The target is a GAF domain-containing protein from a Bdellovibrionales bacterium.

Target sequence: MSEHFLAYIRAHIEALREELGADAMSVYERDEEERVARLLAWAGEKPREIAPFDVPPVGTCAKTGKGILIEKKHERPKFRSLVIVPLEAHGEQFGVLNCASEKAEYFKSQKLLTAVRSVAEMLARQWSTPGTEHLH

Starting minibinder: MSEEGLLNIHVELKDDGEIFLQLVDENGVVENTISFLNSSDPKFARKLRKILKKIYKAKKEGDEEELDKAKDELIELLIRWVFGDDDDDDQ

The two are predicted to dock like this:
Amino acid sequence: MSEHFLAYIRAHIEALREELGADAMSVYERDEEERVARLLAWAGEKPREIAPFDVPPVGTCAKTGKGILIEKKHERPKFRSLVIVPLEAHGEQFGVLNCASEKAEYFKSQKLLTAVRSVAEMLARQWSTPGTEHLH
Amino acid sequence: MSEEGLLNIHVELKDDGEIFLQLVDENGVVENTISFLNSSDPKFARKLRKILKKIYKAKKEGDEEELDKAKDELIELLIRWVFGDDDDDDQ
Repeated sequence: MSEHFLAYIRAHIEALREELGADAMSVYERDEEERVARLLAWAGEKPREIAPFDVPPVGTCAKTGKGILIEKKHERPKFRSLVIVPLEAHGEQFGVLNCASEKAEYFKSQKLLTAVRSVAEMLARQWSTPGTEHLH
Repeated sequence: MSEEGLLNIHVELKDDGEIFLQLVDENGVVENTISFLNSSDPKFARKLRKILKKIYKAKKEGDEEELDKAKDELIELLIRWVFGDDDDDDQ
């Protein structure tokens, strides 16, 4: 993994969390050999450090590359809406973005889903192309 | 890529009694099927097994209210697991 991406995400994850209005945000690195996702950075409430591919929901996204929306019908636990999306570029998944809100149905909003996907696409491109070399 | 299939979790009971999760898009199309019986984390597997027994019993008895509650308990387990909040069980 690039030192530049690690420094980038750790410097910016709090601002990205605030931009999305999320109560928690985290980024995991996909470890294909060990079949786990490993926590790289977080803002708000800290999630588990290791998410095995066979333990949902973060591990499921790391394993399958498919985004997952979780909505809690009743008041417990405090997080009521989670969106978990792959960080992928050029046919390769680097990791997982996890966002959580205490507000029911928060990430059901198409506007917020679009914003989450835009952040995920930007992070994946940063991850895939360390530094700022242009194509010229 | 524009209409991104965020997947919802759907609990299914096979004819042979096996319970599994389906990841289902907004159109009801199954995109993936997960058997939780092979989880590598024994704590998660134990908690999951307790909830799956409730789901199985509720479906067998036709108790729709209890089935809804048990499915909600499964969602609660998933969220609590993300944040490491798994100490609430009686140790």

All structures and binding outcomes here are computed, not measured.

## Step 1: Trp81

The starting design is the first template. Its Trp81, in the second helix, lies against target Arg48 and Val55 and forms a backbone hydrogen bond to Arg48. The Trp81 to Tyr variant's predicted binding falls far below the template's. No reliable bound arrangement emerges, so the template stands. The smaller ring may suit this surface poorly.

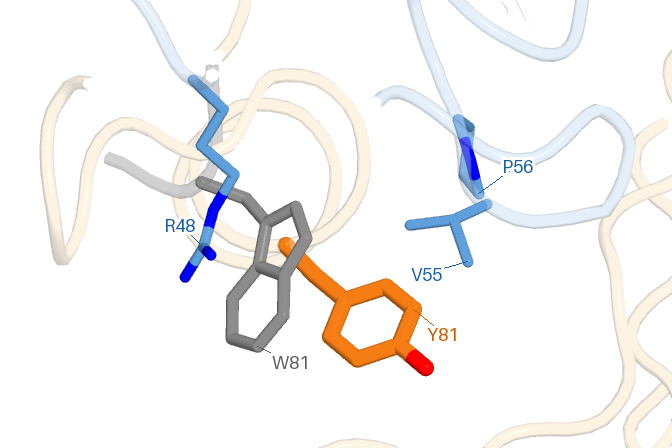
Trp81 to Tyr, overlaid on the template's pose near target Arg48 and Val55, with the old side chain gray, the new orange and target residues blue. In every panel, a dashed line is a polar contact in that particular model; a bond that most other predictions lack is treated as absent in the text.

## Step 2: Glu76

Binder Glu76, in the same helix, touches target Lys72 and Pro77 and forms a salt bridge with target Arg76. Replacing Glu76 with Met brings a predicted loss in complex formation and is dropped. Met keeps the packing but cannot pair with a charge, which probably matters on this basic loop.

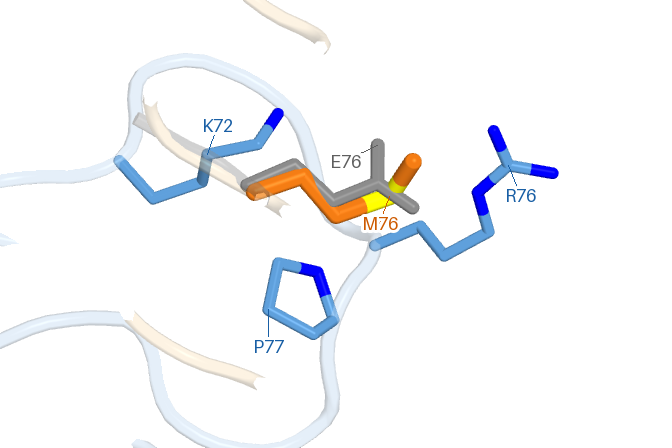
Glu76 to Met, with target Lys72, Arg76 and Pro77.

## Step 3: Glu4

Glu4, in the binder's N-terminal loop, only grazes target Arg117. With Glu4 to Pro, predicted affinity is maintained, and the template is unchanged. Pro4 makes a backbone hydrogen bond to Arg117, a contact that needs no particular side chain.

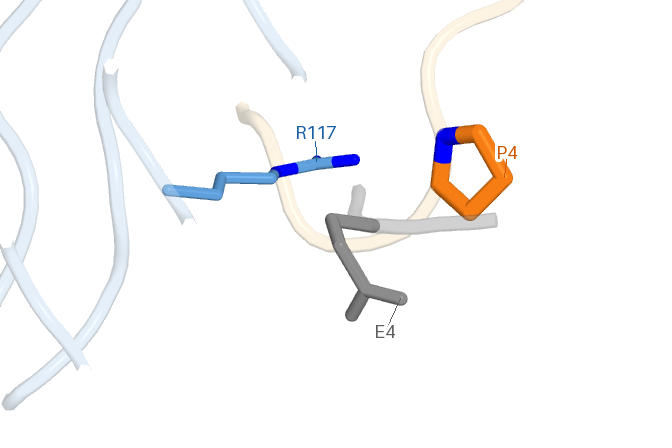
Glu4 to Pro, with target Arg117.

## Step 4: Leu6, Arg80 and Phe83

The replacements are Leu6 to Tyr, Arg80 to Phe and Phe83 to Asp. Loop residue Leu6 contacts target Gly67, Val83 and Leu113. In the second helix, Arg80 touches target Pro77 near the like-charged Arg76, while Phe83 nestles among target Ala24, Glu45, Pro47, Phe79 and Ala100.

Affinity is expected to decrease sharply, and the set is discarded. The complex cannot be modelled reliably. Burying Asp in a largely nonpolar pocket is a plausible cost, but no replacement can be singled out.

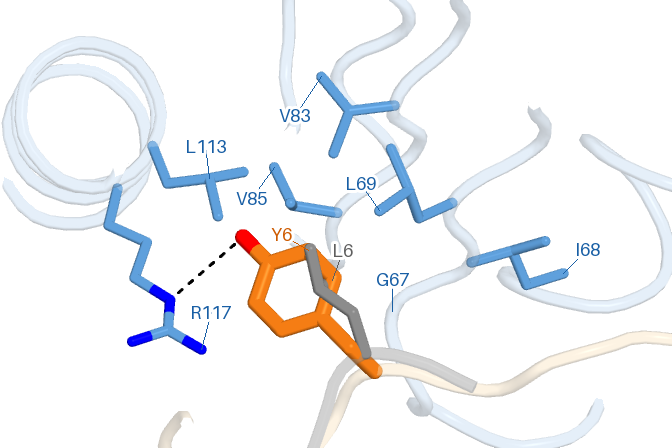
Leu6 to Tyr, with target Gly67, Val83 and Leu113.

## Step 5: Gly84

Binder Gly84, just past the second helix, brushes target Arg48. Changing Gly84 to Gln has no net effect on predicted binding and is not kept. Gln makes equally little contact, suggesting a peripheral position.

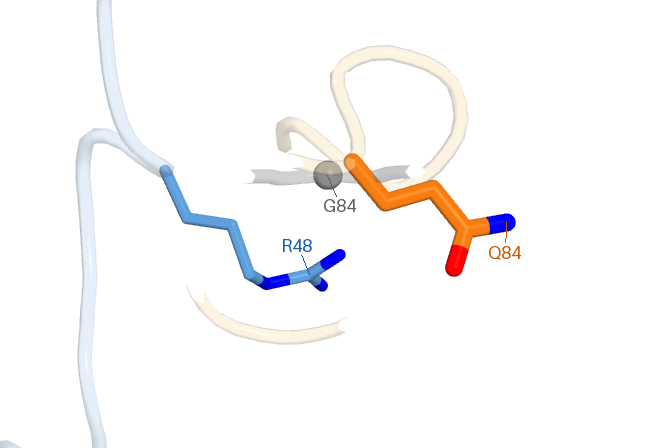
Gly84 to Gln, with target Arg48.

## Step 6: Ile75

Ile75, in the binder's second helix, rests against target Lys72. The Ile75 to Arg variant is predicted to underperform the template badly and is set aside. Its placement is uncertain, but a positive charge beside Lys72 is likely unwelcome.

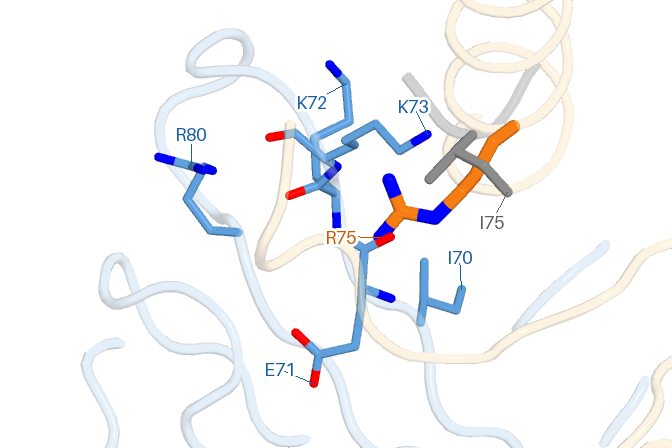
Ile75 to Arg, overlaid on the template's pose near target Ile70, Lys72 and Lys73.

## Step 7: Glu76

Binder Glu76, the partner of target Arg76, now becomes Leu. The predicted consequence is a large loss, so Glu stays. No dependable complex results. Like Met, Leu removes the charge, and its branched shape may explain why it fares worse still.

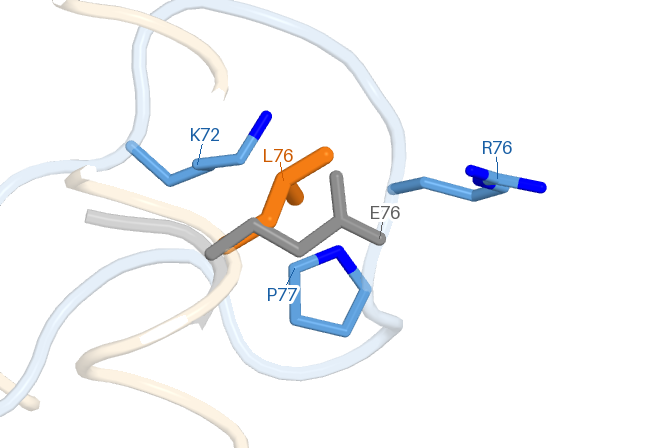
Glu76 to Leu, overlaid on the template's pose near target Lys72, Arg76 and Pro77.

## Step 8: Ile79

Binder Ile79, also in the second helix, sits among target Ile70, Lys72, Pro77 and Leu82. With Ile79 to Arg, computed affinity decreases steeply, and the template stands. The binder finds no convincing position, probably because a long, charged side chain cannot settle into this mostly hydrophobic site.

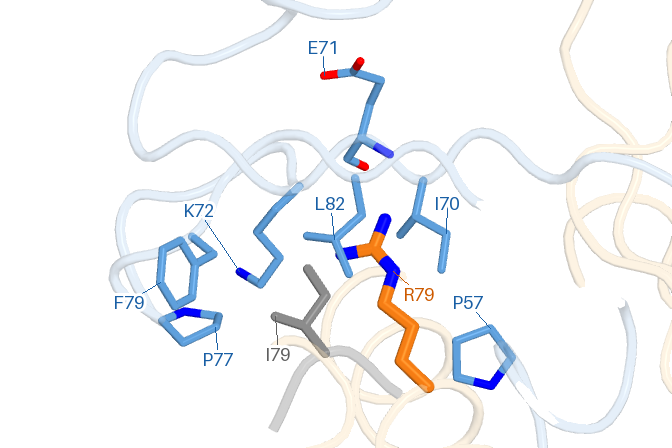
Ile79 to Arg, overlaid on the template's pose near target Ile70, Pro77 and Leu82.

## Step 9: Asn32

Asn32, on the binder's third strand, scarcely reaches target Thr64. If Asn32 becomes Met, affinity is expected to drop greatly, so Asn remains. The modelled complex is unreliable, and so faint an original contact does not explain the result.

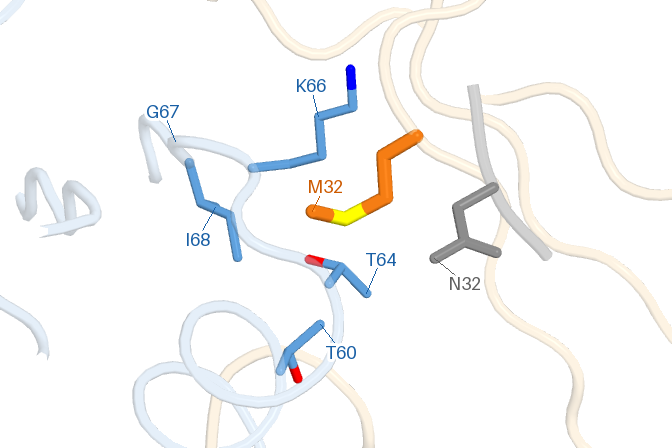
Asn32 to Met, with target Thr60, Thr64 and Lys66.

## Step 10: Leu6

Binder Leu6, which contacts target Gly67, Val83 and Leu113, changes to Asp. Predicted binding shows no net change, and the replacement is not adopted. Asp6 merely skims target Leu69, and binder Leu7 loses its backbone hydrogen bond to target Gly67. New contacts from binder Ser40 and Trp81 to target Pro52 may compensate.

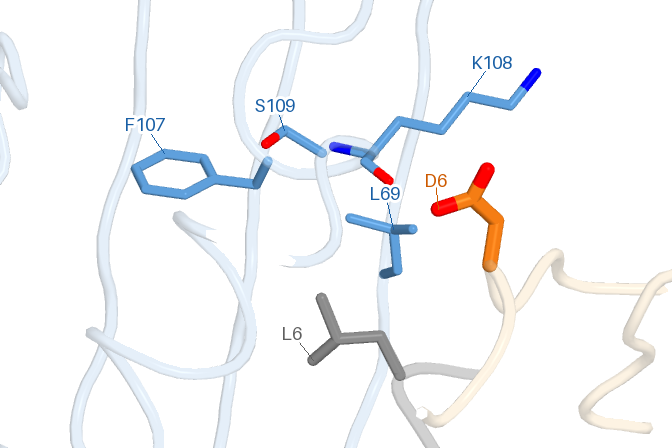
Leu6 to Asp, with the old binder overlaid on the new pose near target Leu69 and Phe107.

## Step 11: Phe83

Binder Phe83 occupies the pocket of target Ala24, Glu45, Pro47, Phe79 and Ala100. The Phe83 to Met variant outperforms the template in predicted binding and becomes the new template.

Met83 touches target Pro47, Leu82 and Ala100. Binder Ile75 and Leu78 now reach target Ile70, although binder Ser40 loses a hydrogen bond to target Asp54. A flexible hydrophobic side chain may let the helix seat more closely than a rigid ring does.

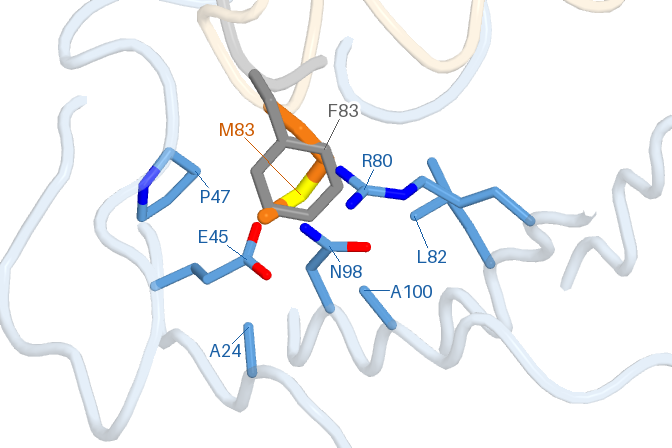
Phe83 to Met, with target Pro47, Leu82 and Ala100.

## Step 12: Ile34, Phe36 and Trp81

This step combines Ile34 to Thr, Phe36 to Lys and Trp81 to Glu. Ile34, on the third strand, touches target Thr60, Phe36 in the following loop touches target Pro56, and Trp81 lies along target Arg48.

Together they make no difference to predicted complex formation and are not carried forward. Thr34 and Lys36 make no lasting contact, while Glu81 forms a salt bridge with Arg48 and touches target Val55. Gains and losses may cancel, but their shares cannot be separated.

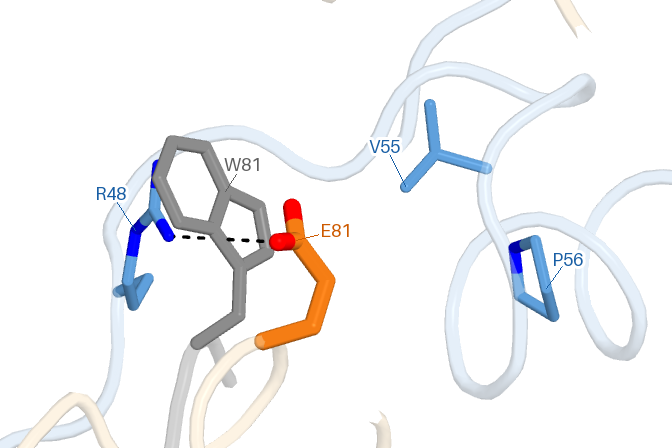
Trp81 to Glu, with target Arg48, Val55 and Pro56.

## Step 13: Trp81

Trp81 to Tyr is tried on the Met83 template, where Trp still lies against target Arg48. Predicted affinity decreases heavily, again without a trustworthy complex, and Trp stays. Since the Glu81 variant holds up, size alone is an unlikely explanation. Tyr perhaps offers neither Trp's broad face nor Glu's charge.

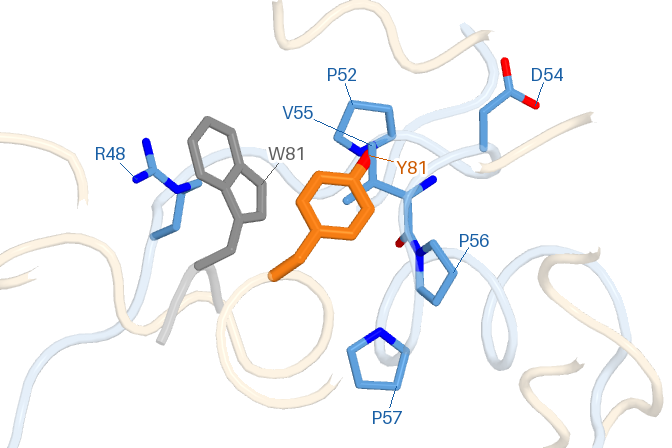
Trp81 to Tyr, overlaid on the template's pose near target Arg48, Pro52 and Val55.

## Step 14: Ser39

Binder Ser39, in a loop, lightly touches target Asp54 and Val55. With Ser39 to Val, affinity is expected to increase, and this variant becomes the template. Val39 itself makes little contact, but neighboring Ser40 now hydrogen-bonds to Asp54 through both backbone and side chain. The branched Val may steady the loop.

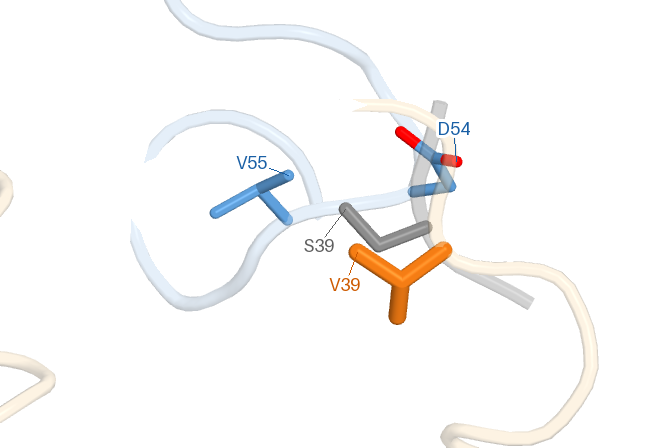
Ser39 to Val, with target Asp54 and Val55.

## Step 15: Leu6

Binder Leu6, now against target Gly67, Ile68, Leu69 and Leu113, changes to Tyr alone. What follows is a severe predicted impairment, and the template stands. Tyr6 contacts target Gly67, Val83, Val85, Leu113 and Arg117, and binder Gly5 gains a backbone hydrogen bond to Gly67. These contacts do not explain the loss, though the ring may force its hydroxyl into nonpolar surroundings, whereas Asp6 stayed out of this patch.

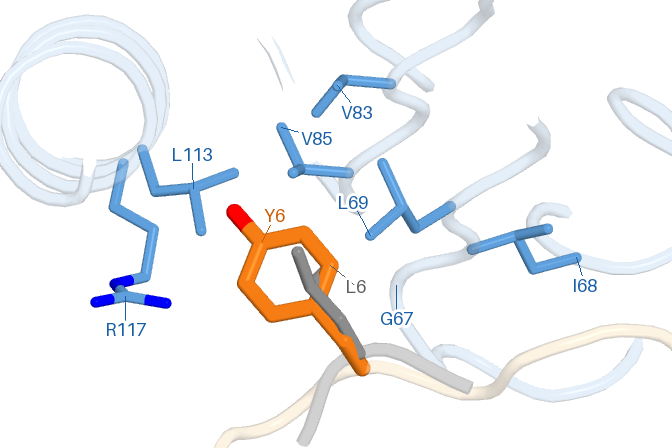
Leu6 to Tyr, with target Val83, Val85, Leu113 and Arg117.

## Step 16: Leu6, Asp15 and Leu23

The replacements are Leu6 to Phe, Asp15 to Pro and Leu23 to Phe. Leu6 touches target Gly67 through Leu69 and Leu113, loop residue Asp15 has no persistent contact, and Leu23, on the second strand, grazes target Thr60. The variant is predicted to outperform the template and replaces it.

Phe6 keeps Leu's partners and adds target Val83, Val85 and Arg117. Phe23 meets target Pro56, Thr60 and Ile68, while Pro15 stays clear. Binder Glu3 gains a salt bridge to Arg117, and binder Asn32 a hydrogen bond to Thr60. Fuller hydrophobic packing may be responsible, but no replacement is isolated.

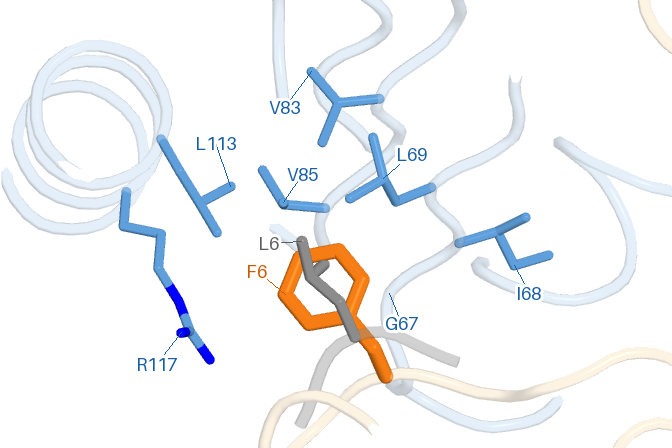
Leu6 to Phe, with target Ile68, Leu69, Val83, Val85 and Leu113.

## What the predictions favor

The best design carries Phe6, Pro15, Phe23, Val39 and Met83. It is predicted to bind far better than the start, with a confidently modelled interface.

Final sequence: MSEEGFLNIHVELKPDGEIFLQFVDENGVVENTISFLNVSDPKFARKLRKILKKIYKAKKEGDEEELDKAKDELIELLIRWVMGDDDDDDQ

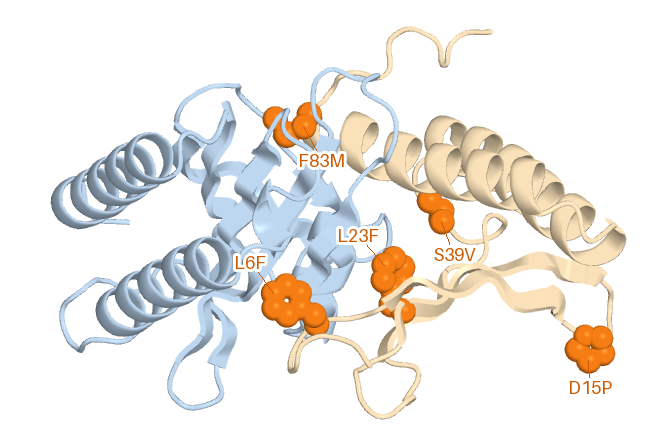
The final complex, with the target pale blue, the binder pale orange and side chains that differ from the start as orange spheres.

The predictions favor a hydrophobic face on the binder's second helix: Ile75 and Ile79 against target Ile70, and flexible Met83 near target Pro47 and Ala100. Around it, they favor acidic Glu76 toward the target's Lys72 and Arg76 loop, and Trp81 along target Arg48, where Glu is tolerated in combination.

Elsewhere, they favor binder Val39 beside the bonds from Ser40 to target Asp54, and polar Asn32 near target Thr60. Phe6 and Phe23 cover nonpolar patches, though their support comes only jointly with Pro15. The binder replacements to avoid are Arg at 75 or 79, Met or Leu at 76, Met at 32, and Tyr at 6 or 81.